A tryptophan, the only one in the target chain, sits in a loop beside an aspartate, offering a binder a broad nonpolar ring next to a negative charge. The target is a phosphotransferase from Micromonospora, possibly just one domain of it, and the binder is a 71-residue minibinder.

The target sequence is: MVPDLVLERVAGPTLVEAFVAGDVTLPGMARLLVDLHNRLHSLPAPRSTDPAVRLLHLDLHTENVLLTRTGPVVIDWATAAEGPPALDRALTALIIAEAAVDPFLPLRAAAGELLPAYVAEAGPLGPVAEAVARRSGLGPIEAARLPAAAALVEATVRAGGGR

The starting binder is: MKITYTKNENGAIFIVDDDDDDDIYYFIAINFGDPNIHLYMKTKDGKPVIFTAKDVEEAKELIKEVVKELK

The two are predicted to dock like this:
């Protein structure tokens, strides 16, 4: 059975690993995350008949994208659900912001630069409060960062939306 | 086992409803111009693998085999 499947072990870095290696820029990471969302959300929802509903990842970030020989591959779809695309965009912004406010994260500064680059490209985000409510599986320390992360997302959107 | 799907130029979503199992499985491909369908799964060991199909019909056959191995 397995010999009849064309299985390829993952032979490529995560998007964040490629950034650390100097192979991808911060604007490039932001554009790829947005492009992945746009492509995913262009697909008709598999179950819903509501034209505003699409399949969402709900956990898309730079550790969940592999750069393979045949292109980017999004992994870890356990959180996938149907819903409004703006929620998916808000969750990715929130996750980046959580990293940006983590004082112990070595890539904190890079996350702080990634967030405005992402927000500038993403288009309308849904209410950040809804993304916070949907954010699950966090331990107490991570959950404690959510108010600051949400505030950072809102501030970032406001700064860009002033144009 | 029933496999339904949606597809356009940007990718494909497969939903697998296995009659022996209450769980629904998703297999999603996002396409960057490659005519093939590249799907991600985790092995039982937790290792990510990609399997590749030339079209939807082959993808459905490969998904059936993958779901049997996941049990």
């Amino acid at each position: 059975m397995v010999p009849d499947l064309v299985l390829e072990r993952v032979a490529g870095p995560t998007l964040v690993e490629a950034f650390v290696a100097g192979d991808v820029t911060l604007p490039g990471m932001a554009r790829l995350l947005v492009d992945l969302h746009n492509r995913l959300h262009s697909l008709p929802a598999p179950r819903s008949t509501d034209p505003a509903v699409r399949l969402l990842h709900l956990d898309l970030h730079t550790e969940n994208v592999l750069l393979t020989r045949t292109g980017p591959v999004v992994i870890d779809w356990a959180t996938a659900a149907e819903g409004p695309p703006a929620l998916d965009r808000a969750l990715t912004a929130l996750i980046i912001a959580e990293a940006a406010v983590d004082p112990f994260l070595p890539l904190r500064a890079a996350a702080g630069e990634l967030l405005p680059a992402y927000v500038a490209e993403a288009g309308p985000l849904g209410p950040v409060a809804e993304a916070v409510a949907r954010r699950s599986g966090l331990g107490p320390i991570e959950a404690a960062r959510l108010p600051a992360a949400a505030a950072l997302v809102e501030a970032t959107v406001r700064a860009g939306g002033g144009r | 086992m029933k496999i339904t799907y949606t597809k356009n130029e940007n990718g494909a979503i497969f939903i697998v409803d296995d009659d022996d199992d209450d769980d629904i499985y998703y297999f999603i491909a996002i396409n960057f111009g490659d005519p093939n369908i590249h799907l991600y799964m985790k092995t039982k060991d937790g290792k990510p693998v990609i399997f590749t199909a030339k079209d939807v019909e082959e993808a459905k056959e490969l998904i059936k085999e993958v779901v049997k191995e996941l049990k």

Every structure and outcome here is a computed view of the interface, with nothing measured at the bench. Mutations are always in the binder, and each mutant is compared with the parent sequence, the best design so far.

The first mutant carries p.Thr6Val, p.Ile15Leu, p.Phe51Tyr and p.Leu62Tyr. Binder Thr6 hydrogen-bonds to the backbone of target Pro44, binder Ile15 lies against target Pro46 and Arg47, and binder Phe51 and Leu62 meet target Leu7 and Leu5, respectively. In which direction do these mutations push binding?

Nowhere; predicted binding stays put, and the parent sequence stands. Binder Val6 loses the hydrogen bond, while the other three keep their partners. Elsewhere, binder Tyr26 gains a hydrogen bond to target Glu82 and binder Tyr40 loses one to target Asp76, so gains and losses may cancel.

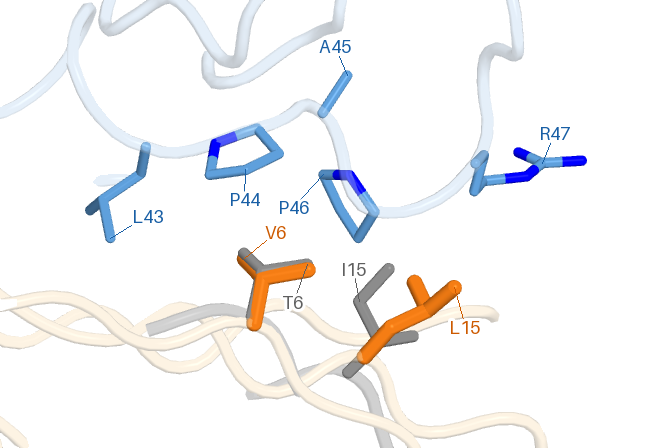
Mutations p.Thr6Val and p.Ile15Leu near target Pro44, Pro46 and Arg47, with old side chains gray, new ones orange and target residues blue. Only one of the repeated predictions is pictured each time, with dashes for its possible hydrogen bonds; the text follows the consensus of the predictions, so the two can differ.

Binder Ile30, in a loop, touches target Leu36, Arg39, Val74 and Trp77. With p.Ile30Leu, is binding tightened or loosened?

Tightened, by the look of the prediction, and this mutant becomes the parent sequence. The leucine keeps target Arg39 and trades the other partners for target Leu40, while binder Tyr40 now reaches target Trp77. Leucine branches farther from the backbone than isoleucine, a shape that may fit better against this target helix.

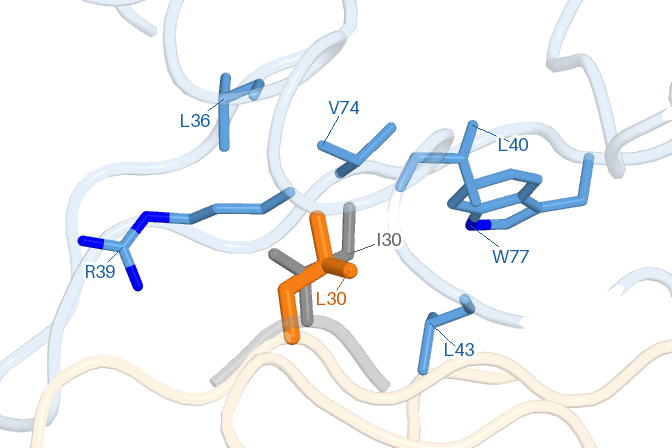
Mutation p.Ile30Leu among target Leu36, Arg39, Leu40, Val74 and Trp77.

Consider p.Gly11Ser, p.Ile13Val, p.Asp34Glu and p.Lys42Glu. Binder Gly11 and Asp34 graze target Leu43 and Thr70, respectively; binder Ile13 nestles among target Leu43, Pro46 and Leu55; and binder Lys42 forms a salt bridge with target Asp76. What is your call: keep, cut, or indifferent?

Cut; predicted binding worsens greatly, and the binder can no longer be placed reliably. A glutamate facing target Asp76 could turn attraction into repulsion, and valine offers less nonpolar surface than isoleucine, but no single mutation can be blamed.

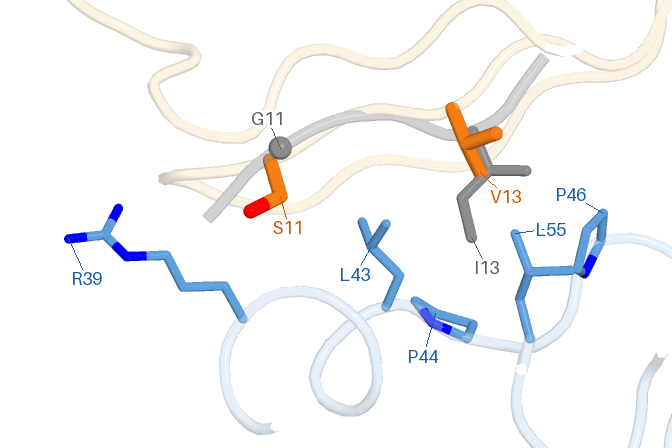
Mutations p.Ile13Val and p.Gly11Ser with target Leu43, Pro46 and Leu55.

Take p.Ile15Leu, p.Asp21Ser, p.Val49Tyr and p.Ile50Ser. Binder Ile15 touches target Pro46 and Arg47, binder Asp21 has no lasting partner, and binder Val49 lies along target Leu7, Glu8 and Arg9. Binder Ile50 pairs backbones with target Glu8 and touches target Val10 and Val73. Does this mutant bind less or more avidly than the parent sequence?

About equally avidly, as modelled, so it is set aside. Binder Leu15 and Tyr49 keep the old contacts, and binder Ser21 stays unengaged. Binder Ser50 retains the backbone pairing and adds a hydrogen bond to the backbone of target Glu8. Binder Tyr40 leaves target Ile75, Asp76 and Trp77 for the two valines that the serine releases, perhaps compensating.

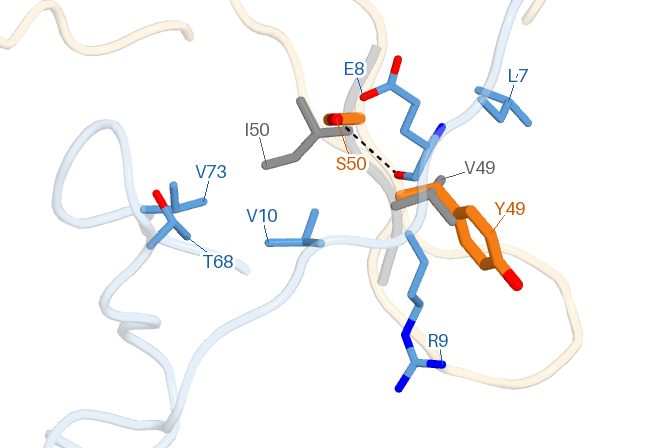
Mutations p.Ile50Ser and p.Val49Tyr beside target Leu7 through Val10 and Val73.

Glu58, in the binder's helix, rests against target Pro3. In which direction does p.Glu58Pro push binding?

Downward, in the prediction, so the glutamate stays. The proline touches target Asp4 instead, and although new contacts appear elsewhere, binder Tyr40 and Lys42 both lose their polar links to target Asp76. Proline restricts the backbone and lacks an amide hydrogen, so it may shift the helix and with it the binder's seating.

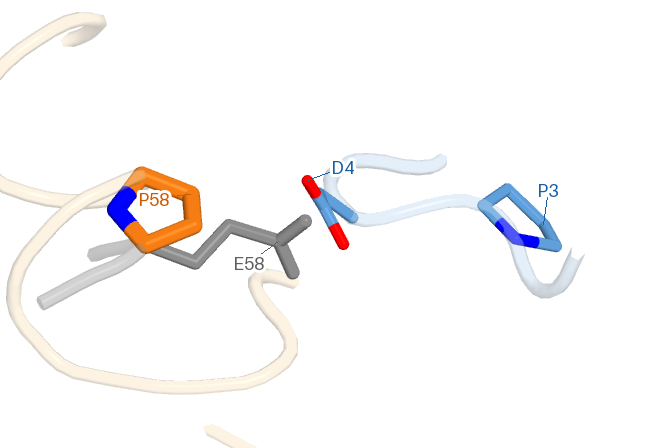
Mutation p.Glu58Pro beside target Pro3 and Asp4.

Binder Asp34, in a loop, only brushes target Thr70. With p.Asp34Leu, is binding tightened or loosened?

Greatly loosened, by the look of the model, and the mutation is dropped. The leucine settles against target Thr70, so the contacts do not explain the fall. Aspartate often stabilizes turns, and it may be shaping the binder's own loop.

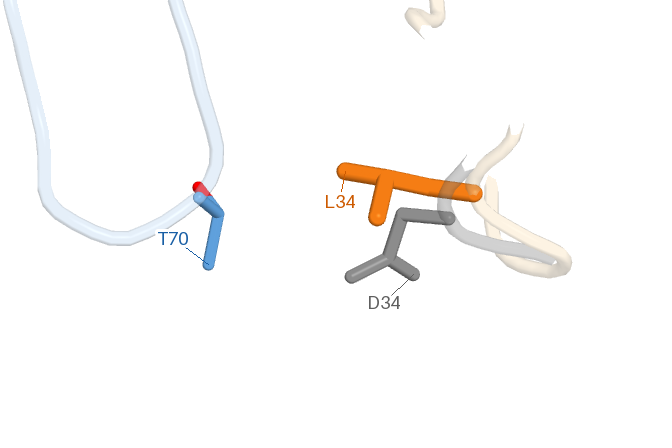
Mutation p.Asp34Leu next to target Thr70.

Binder Ile28, on the third strand, leans on target Leu55 and Trp77. What is your call on p.Ile28Val: keep, cut, or indifferent?

Indifferent; computed binding is flat, and the parent sequence is unchanged. The shorter valine loses target Leu55, and binder Pro48 loses a backbone hydrogen bond to target Val10. The valine still meets target Trp77, which may be enough nonpolar contact here.

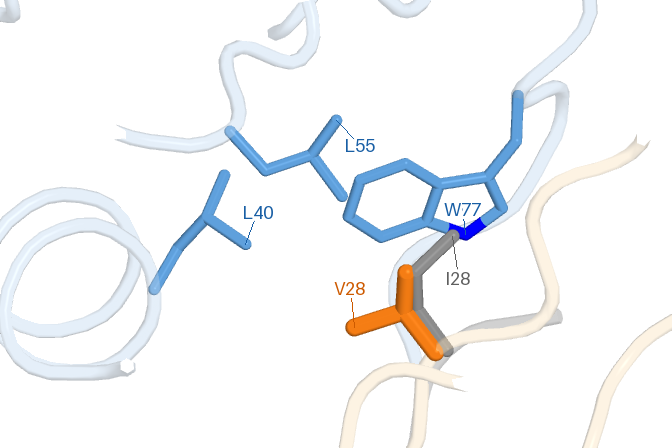
Mutation p.Ile28Val with target Leu40, Leu55 and Trp77.

Now take p.Asn10Glu, p.Ile15Ser, p.Asn31Trp and p.Phe51Asn. Binder Asn10 hydrogen-bonds to target Ser42, and the backbone of binder Asn31 to target Arg39. Binder Ile15 covers target Pro46 and Arg47, and binder Phe51 covers target Leu5 and Leu7. Does this mutant bind less or more avidly than the parent sequence?

Far less avidly, as predicted, and it is discarded. Binder Glu10 gains a salt bridge to target Arg39 and binder Ser15 keeps its neighbors, but binder Trp31 loses the hydrogen bond and binder Asn51 loses target Leu7. Putting small polar groups on nonpolar surfaces plausibly costs more than new charge pairs repay, though the mutations' shares cannot be separated.

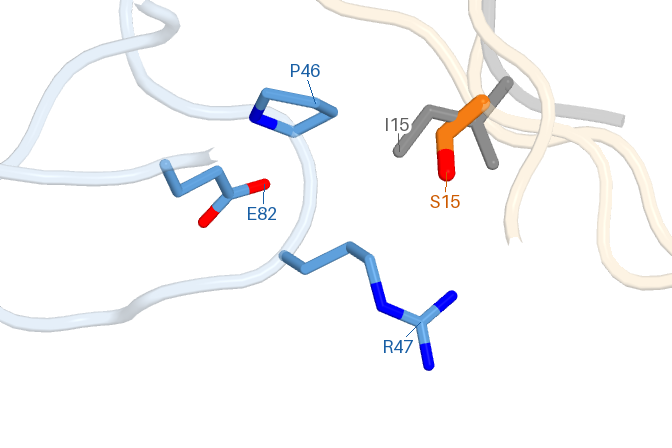
Mutation p.Ile15Ser near target Pro46, Arg47 and Glu82.

Binder Lys47, on the fifth strand, lies against target Arg9. In which direction does p.Lys47Asp push binding?

Nowhere; modelled binding stays put, and the lysine remains. The aspartate does form a salt bridge with target Arg9, replacing a pairing of like charges. Such a bridge may earn little when water competes for both partners.

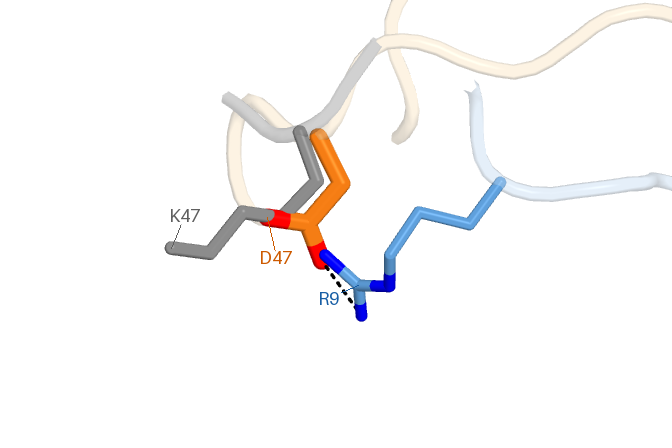
Mutation p.Lys47Asp beside target Arg9.

Binder Tyr40, on the fourth strand, contacts target Ile75 and Trp77 and hydrogen-bonds to target Asp76. With p.Tyr40Arg, is binding tightened or loosened?

Sharply loosened, according to the prediction, so the tyrosine stays. The arginine touches target Val73 and Ile75 but forms no salt bridge with target Asp76, and the binder's helix loses some contact with target Pro3. A charged group probably suits this largely nonpolar patch much less than an aromatic ring does.

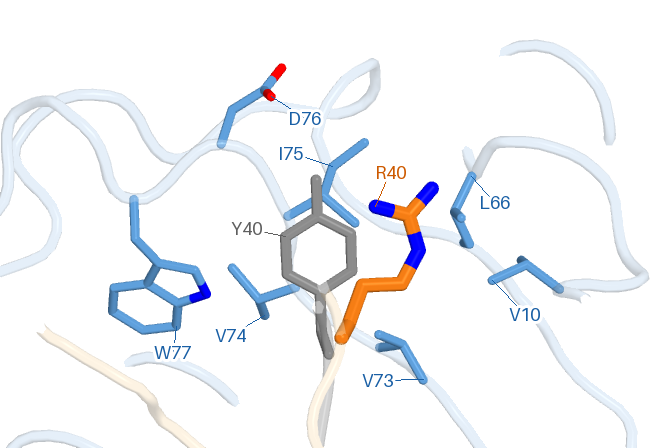
Mutation p.Tyr40Arg among target Val73, Ile75, Asp76 and Trp77.

Binder Glu69, near the end of the helix, skims target Leu5. What is your call on p.Glu69Asp: keep, cut, or indifferent?

Indifferent; predicted binding is flat, and the mutation is not carried forward. The aspartate skims the same leucine. With the charge preserved and so little contact at stake, a shorter side chain presumably changes little.

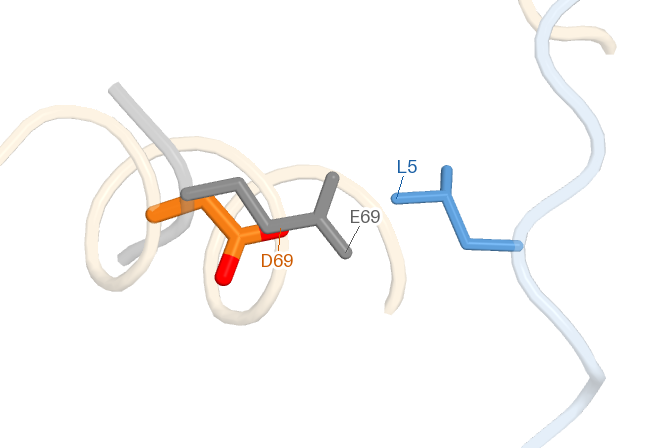
Mutation p.Glu69Asp near target Leu5.

Binder Phe32, in a loop, presses against target Leu36, Arg39 and Pro72. Does the p.Phe32Trp mutant bind less or more avidly than the parent sequence?

About equally avidly in the model, so the parent sequence holds. The tryptophan keeps those partners, adds target Gly71 and hydrogen-bonds to the backbone of target Pro72. Binder Leu30 meanwhile loses target Leu40, so the larger ring may gain at its neighbor's expense.

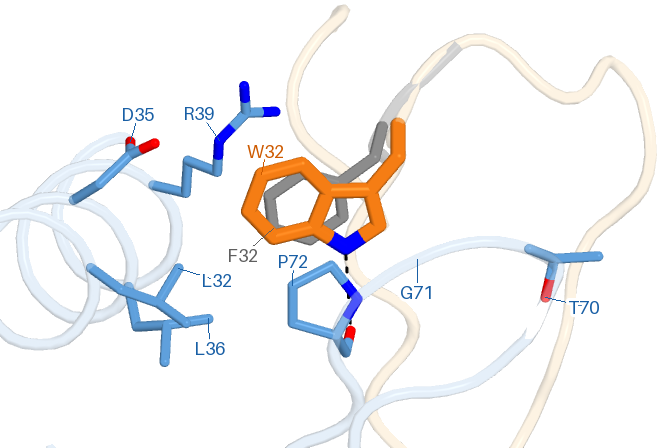
Mutation p.Phe32Trp with target Leu36, Arg39, Gly71 and Pro72.

Consider p.Ile24Asp, p.Ile28Pro, p.Asn31Phe and p.His38Gly. Binder Ile24 grazes target Arg47, binder Ile28 meets target Leu55 and Trp77, the backbone of binder Asn31 hydrogen-bonds to target Arg39, and binder His38 rests on target Thr70. In which direction do these mutations push binding?

Steeply downward, as computed, and the mutant is dropped. No trustworthy arrangement of the complex emerges. Proline and glycine are both poor strand formers and could unsettle the binder's sheet, but the other two mutations may contribute.

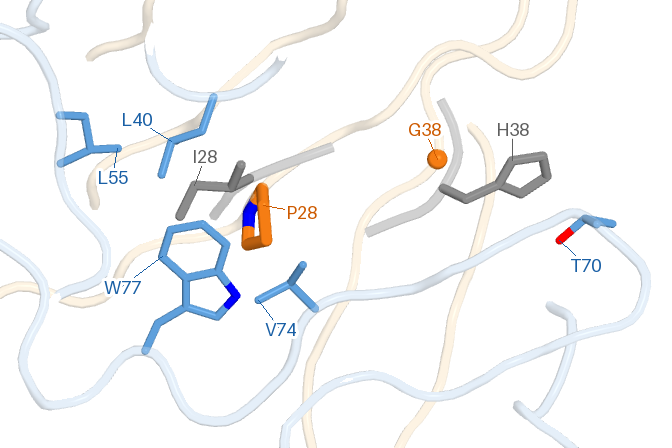
Mutations p.Ile28Pro and p.His38Gly with target Leu55, Thr70 and Trp77.

Another mutant combines p.Tyr40Lys, p.Met41Arg, p.Leu62Met and p.Glu65Ser. Binder Tyr40 engages target Ile75, Asp76 and Trp77, and binder Met41 brushes target Leu7. In the binder's helix, Leu62 touches target Pro3 and Leu5, and Glu65 touches target Val2. Is binding tightened or loosened?

Much loosened, by the look of the prediction, and nothing is kept. Binder Lys40 sits on target Val73 and Ile75, binder Arg41 finds no stable partner, and the helix withdraws partly from the start of the target chain. The lysine echoes the earlier arginine at this position, again suggesting a misplaced charge, though here it is not tested alone.

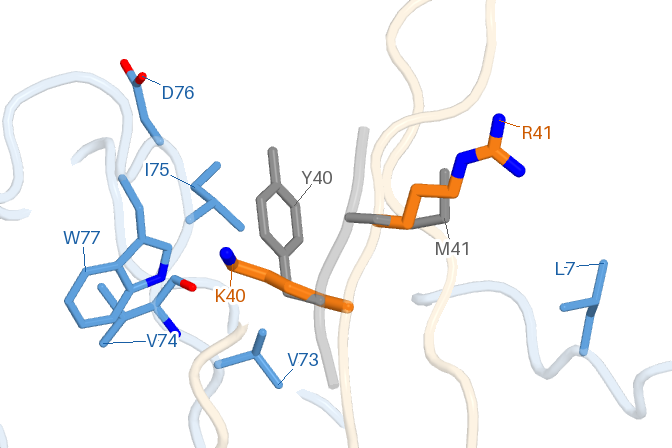
Mutations p.Tyr40Lys and p.Met41Arg near target Leu7 and Val73 through Trp77.

Binder Phe51, on the fifth strand, spans target Leu5 and Leu7. What is your call on p.Phe51Met: keep, cut, or indifferent?

Cut; predicted binding worsens. Methionine reaches both leucines, yet other contacts lapse, including binder Ile50 with target Val73 and binder Val66 with target Leu5. A rigid ring may brace this region better than a flexible chain, which fits the tolerated tyrosine and the poorly faring asparagine-bearing mutant.

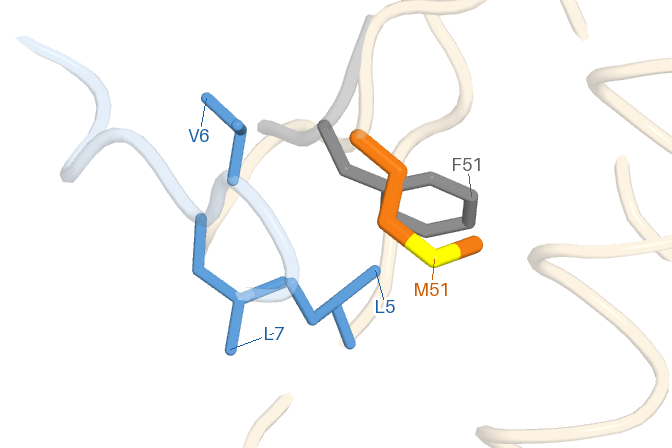
Mutation p.Phe51Met beside target Leu5, Val6 and Leu7.

Take p.Tyr26Ile, p.Ile28Asn, p.Phe51Leu and p.Leu62Phe. Binder Tyr26 and Ile28 share target Leu55 and touch target Ala80 and Trp77, respectively. Binder Phe51 and Leu62 share target Leu5 and touch target Leu7 and Pro3, respectively. Does this mutant bind less or more avidly than the parent sequence?

Far less avidly, the prediction says, and it is discarded. Its placement is too uncertain for contacts to be read. Disturbing two nonpolar patches at once, one with a polar asparagine, is a likely cause, but no mutation is isolated.

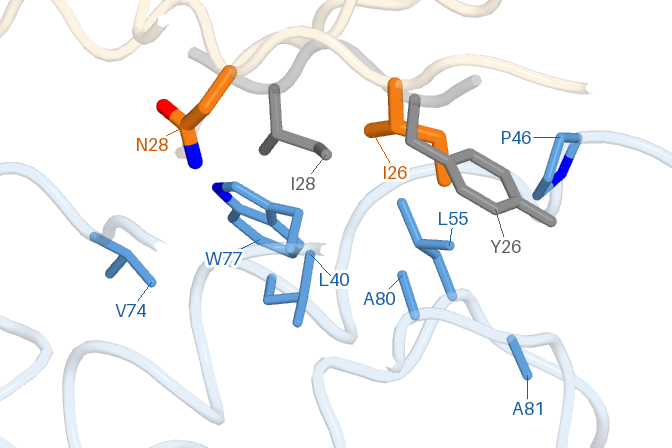
Mutations p.Tyr26Ile and p.Ile28Asn with target Leu55, Trp77 and Ala80.

Binder Thr6, on the first strand, touches target Pro44 and Pro46 and hydrogen-bonds to the former's backbone. In which direction does p.Thr6Val alone push binding?

Nowhere; computed binding stays put, and the threonine remains. Valine, similar in shape but lacking the hydroxyl, keeps only the nonpolar contact with target Pro44. The hydrogen bond seems dispensable, perhaps because water can replace it.

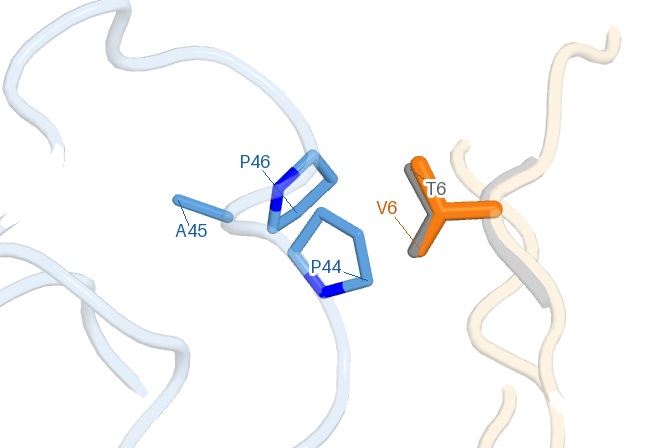
Mutation p.Thr6Val beside target Pro44, Ala45 and Pro46.

Consider p.Ile15Leu, p.Ile28Val, p.Phe32Pro and p.Val49Tyr. Binder Ile15 touches target Pro46 and Arg47; binder Ile28, target Leu55 and Trp77; binder Phe32, target Leu36, Arg39 and Pro72; and binder Val49, target Leu7 through Arg9. Is binding tightened or loosened?

Tightened, by the look of the model, and this mutant becomes the parent sequence. Binder Leu15 and Tyr49 keep the old partners, binder Val28 keeps only target Trp77, and binder Pro32 only target Arg39. That arginine now hydrogen-bonds to the backbone of binder Leu30 instead of binder Asn31, and binder Thr4 reaches target Pro46. The proline, the only mutation not already seen in a neutral mutant, may stiffen its loop usefully, but the gain belongs to the combination.

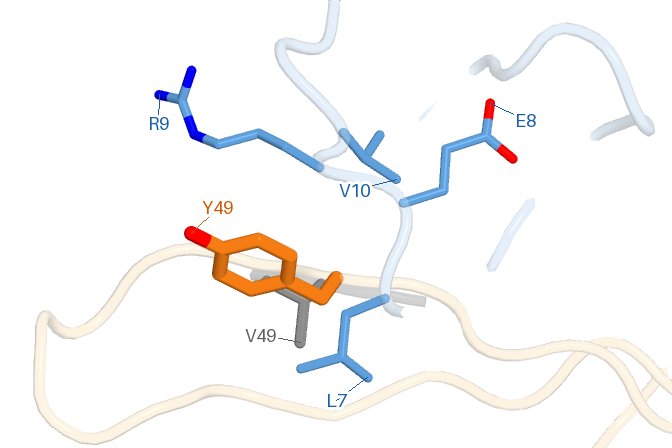
Mutation p.Val49Tyr along target Leu7, Glu8, Arg9 and Val10.

This mutant is the best design overall, with a confidently modelled interface and better predicted binding than the start. It carries p.Ile15Leu, p.Ile28Val, p.Ile30Leu, p.Phe32Pro and p.Val49Tyr.

Its sequence is: MKITYTKNENGAIFLVDDDDDDDIYYFVALNPGDPNIHLYMKTKDGKPYIFTAKDVEEAKELIKEVVKELK

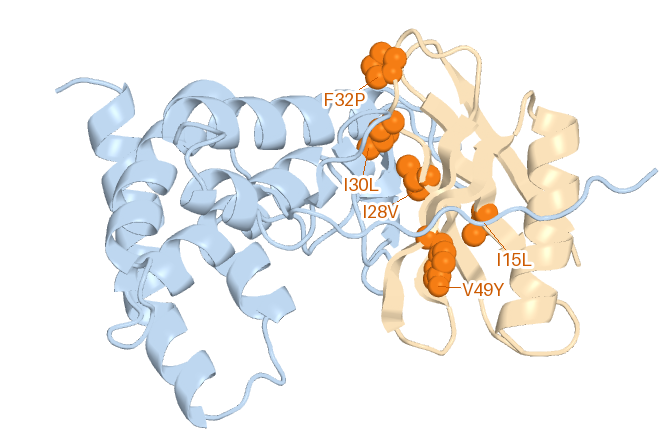
The whole final complex, with the target pale blue, the binder pale orange and side chains that differ from the start as orange spheres.

Against this target, the predictions favor a binder sheet with a largely nonpolar face. Binder Ile13, Tyr26 and an isoleucine or valine at position 28 cover the surface around target Leu55 and Trp77. Binder position 40 favors tyrosine, with binder Lys42 nearby pairing with target Asp76. Against the target helix bearing Arg39, binder position 30 prefers leucine to isoleucine, while position 32 accepts an aromatic ring or, in the final combination, proline. The binder's fifth strand pairs backbones with target Glu8 and Val10 and tolerates varied side chains at positions 47, 49 and 50, but favors an aromatic ring at position 51, over target Leu5 and Leu7.

The predictions disfavor a positive charge at binder position 40, methionine at 51, proline at 58 and leucine in place of binder Asp34. Less certainly, since the evidence comes from combined mutations, they disfavor strand-breaking residues in the sheet, small polar side chains at binder positions 28 and 51, and an acid facing target Asp76. An added salt bridge or hydrogen bond does not by itself bring a predicted gain here, and well-fitted nonpolar contact appears to matter more.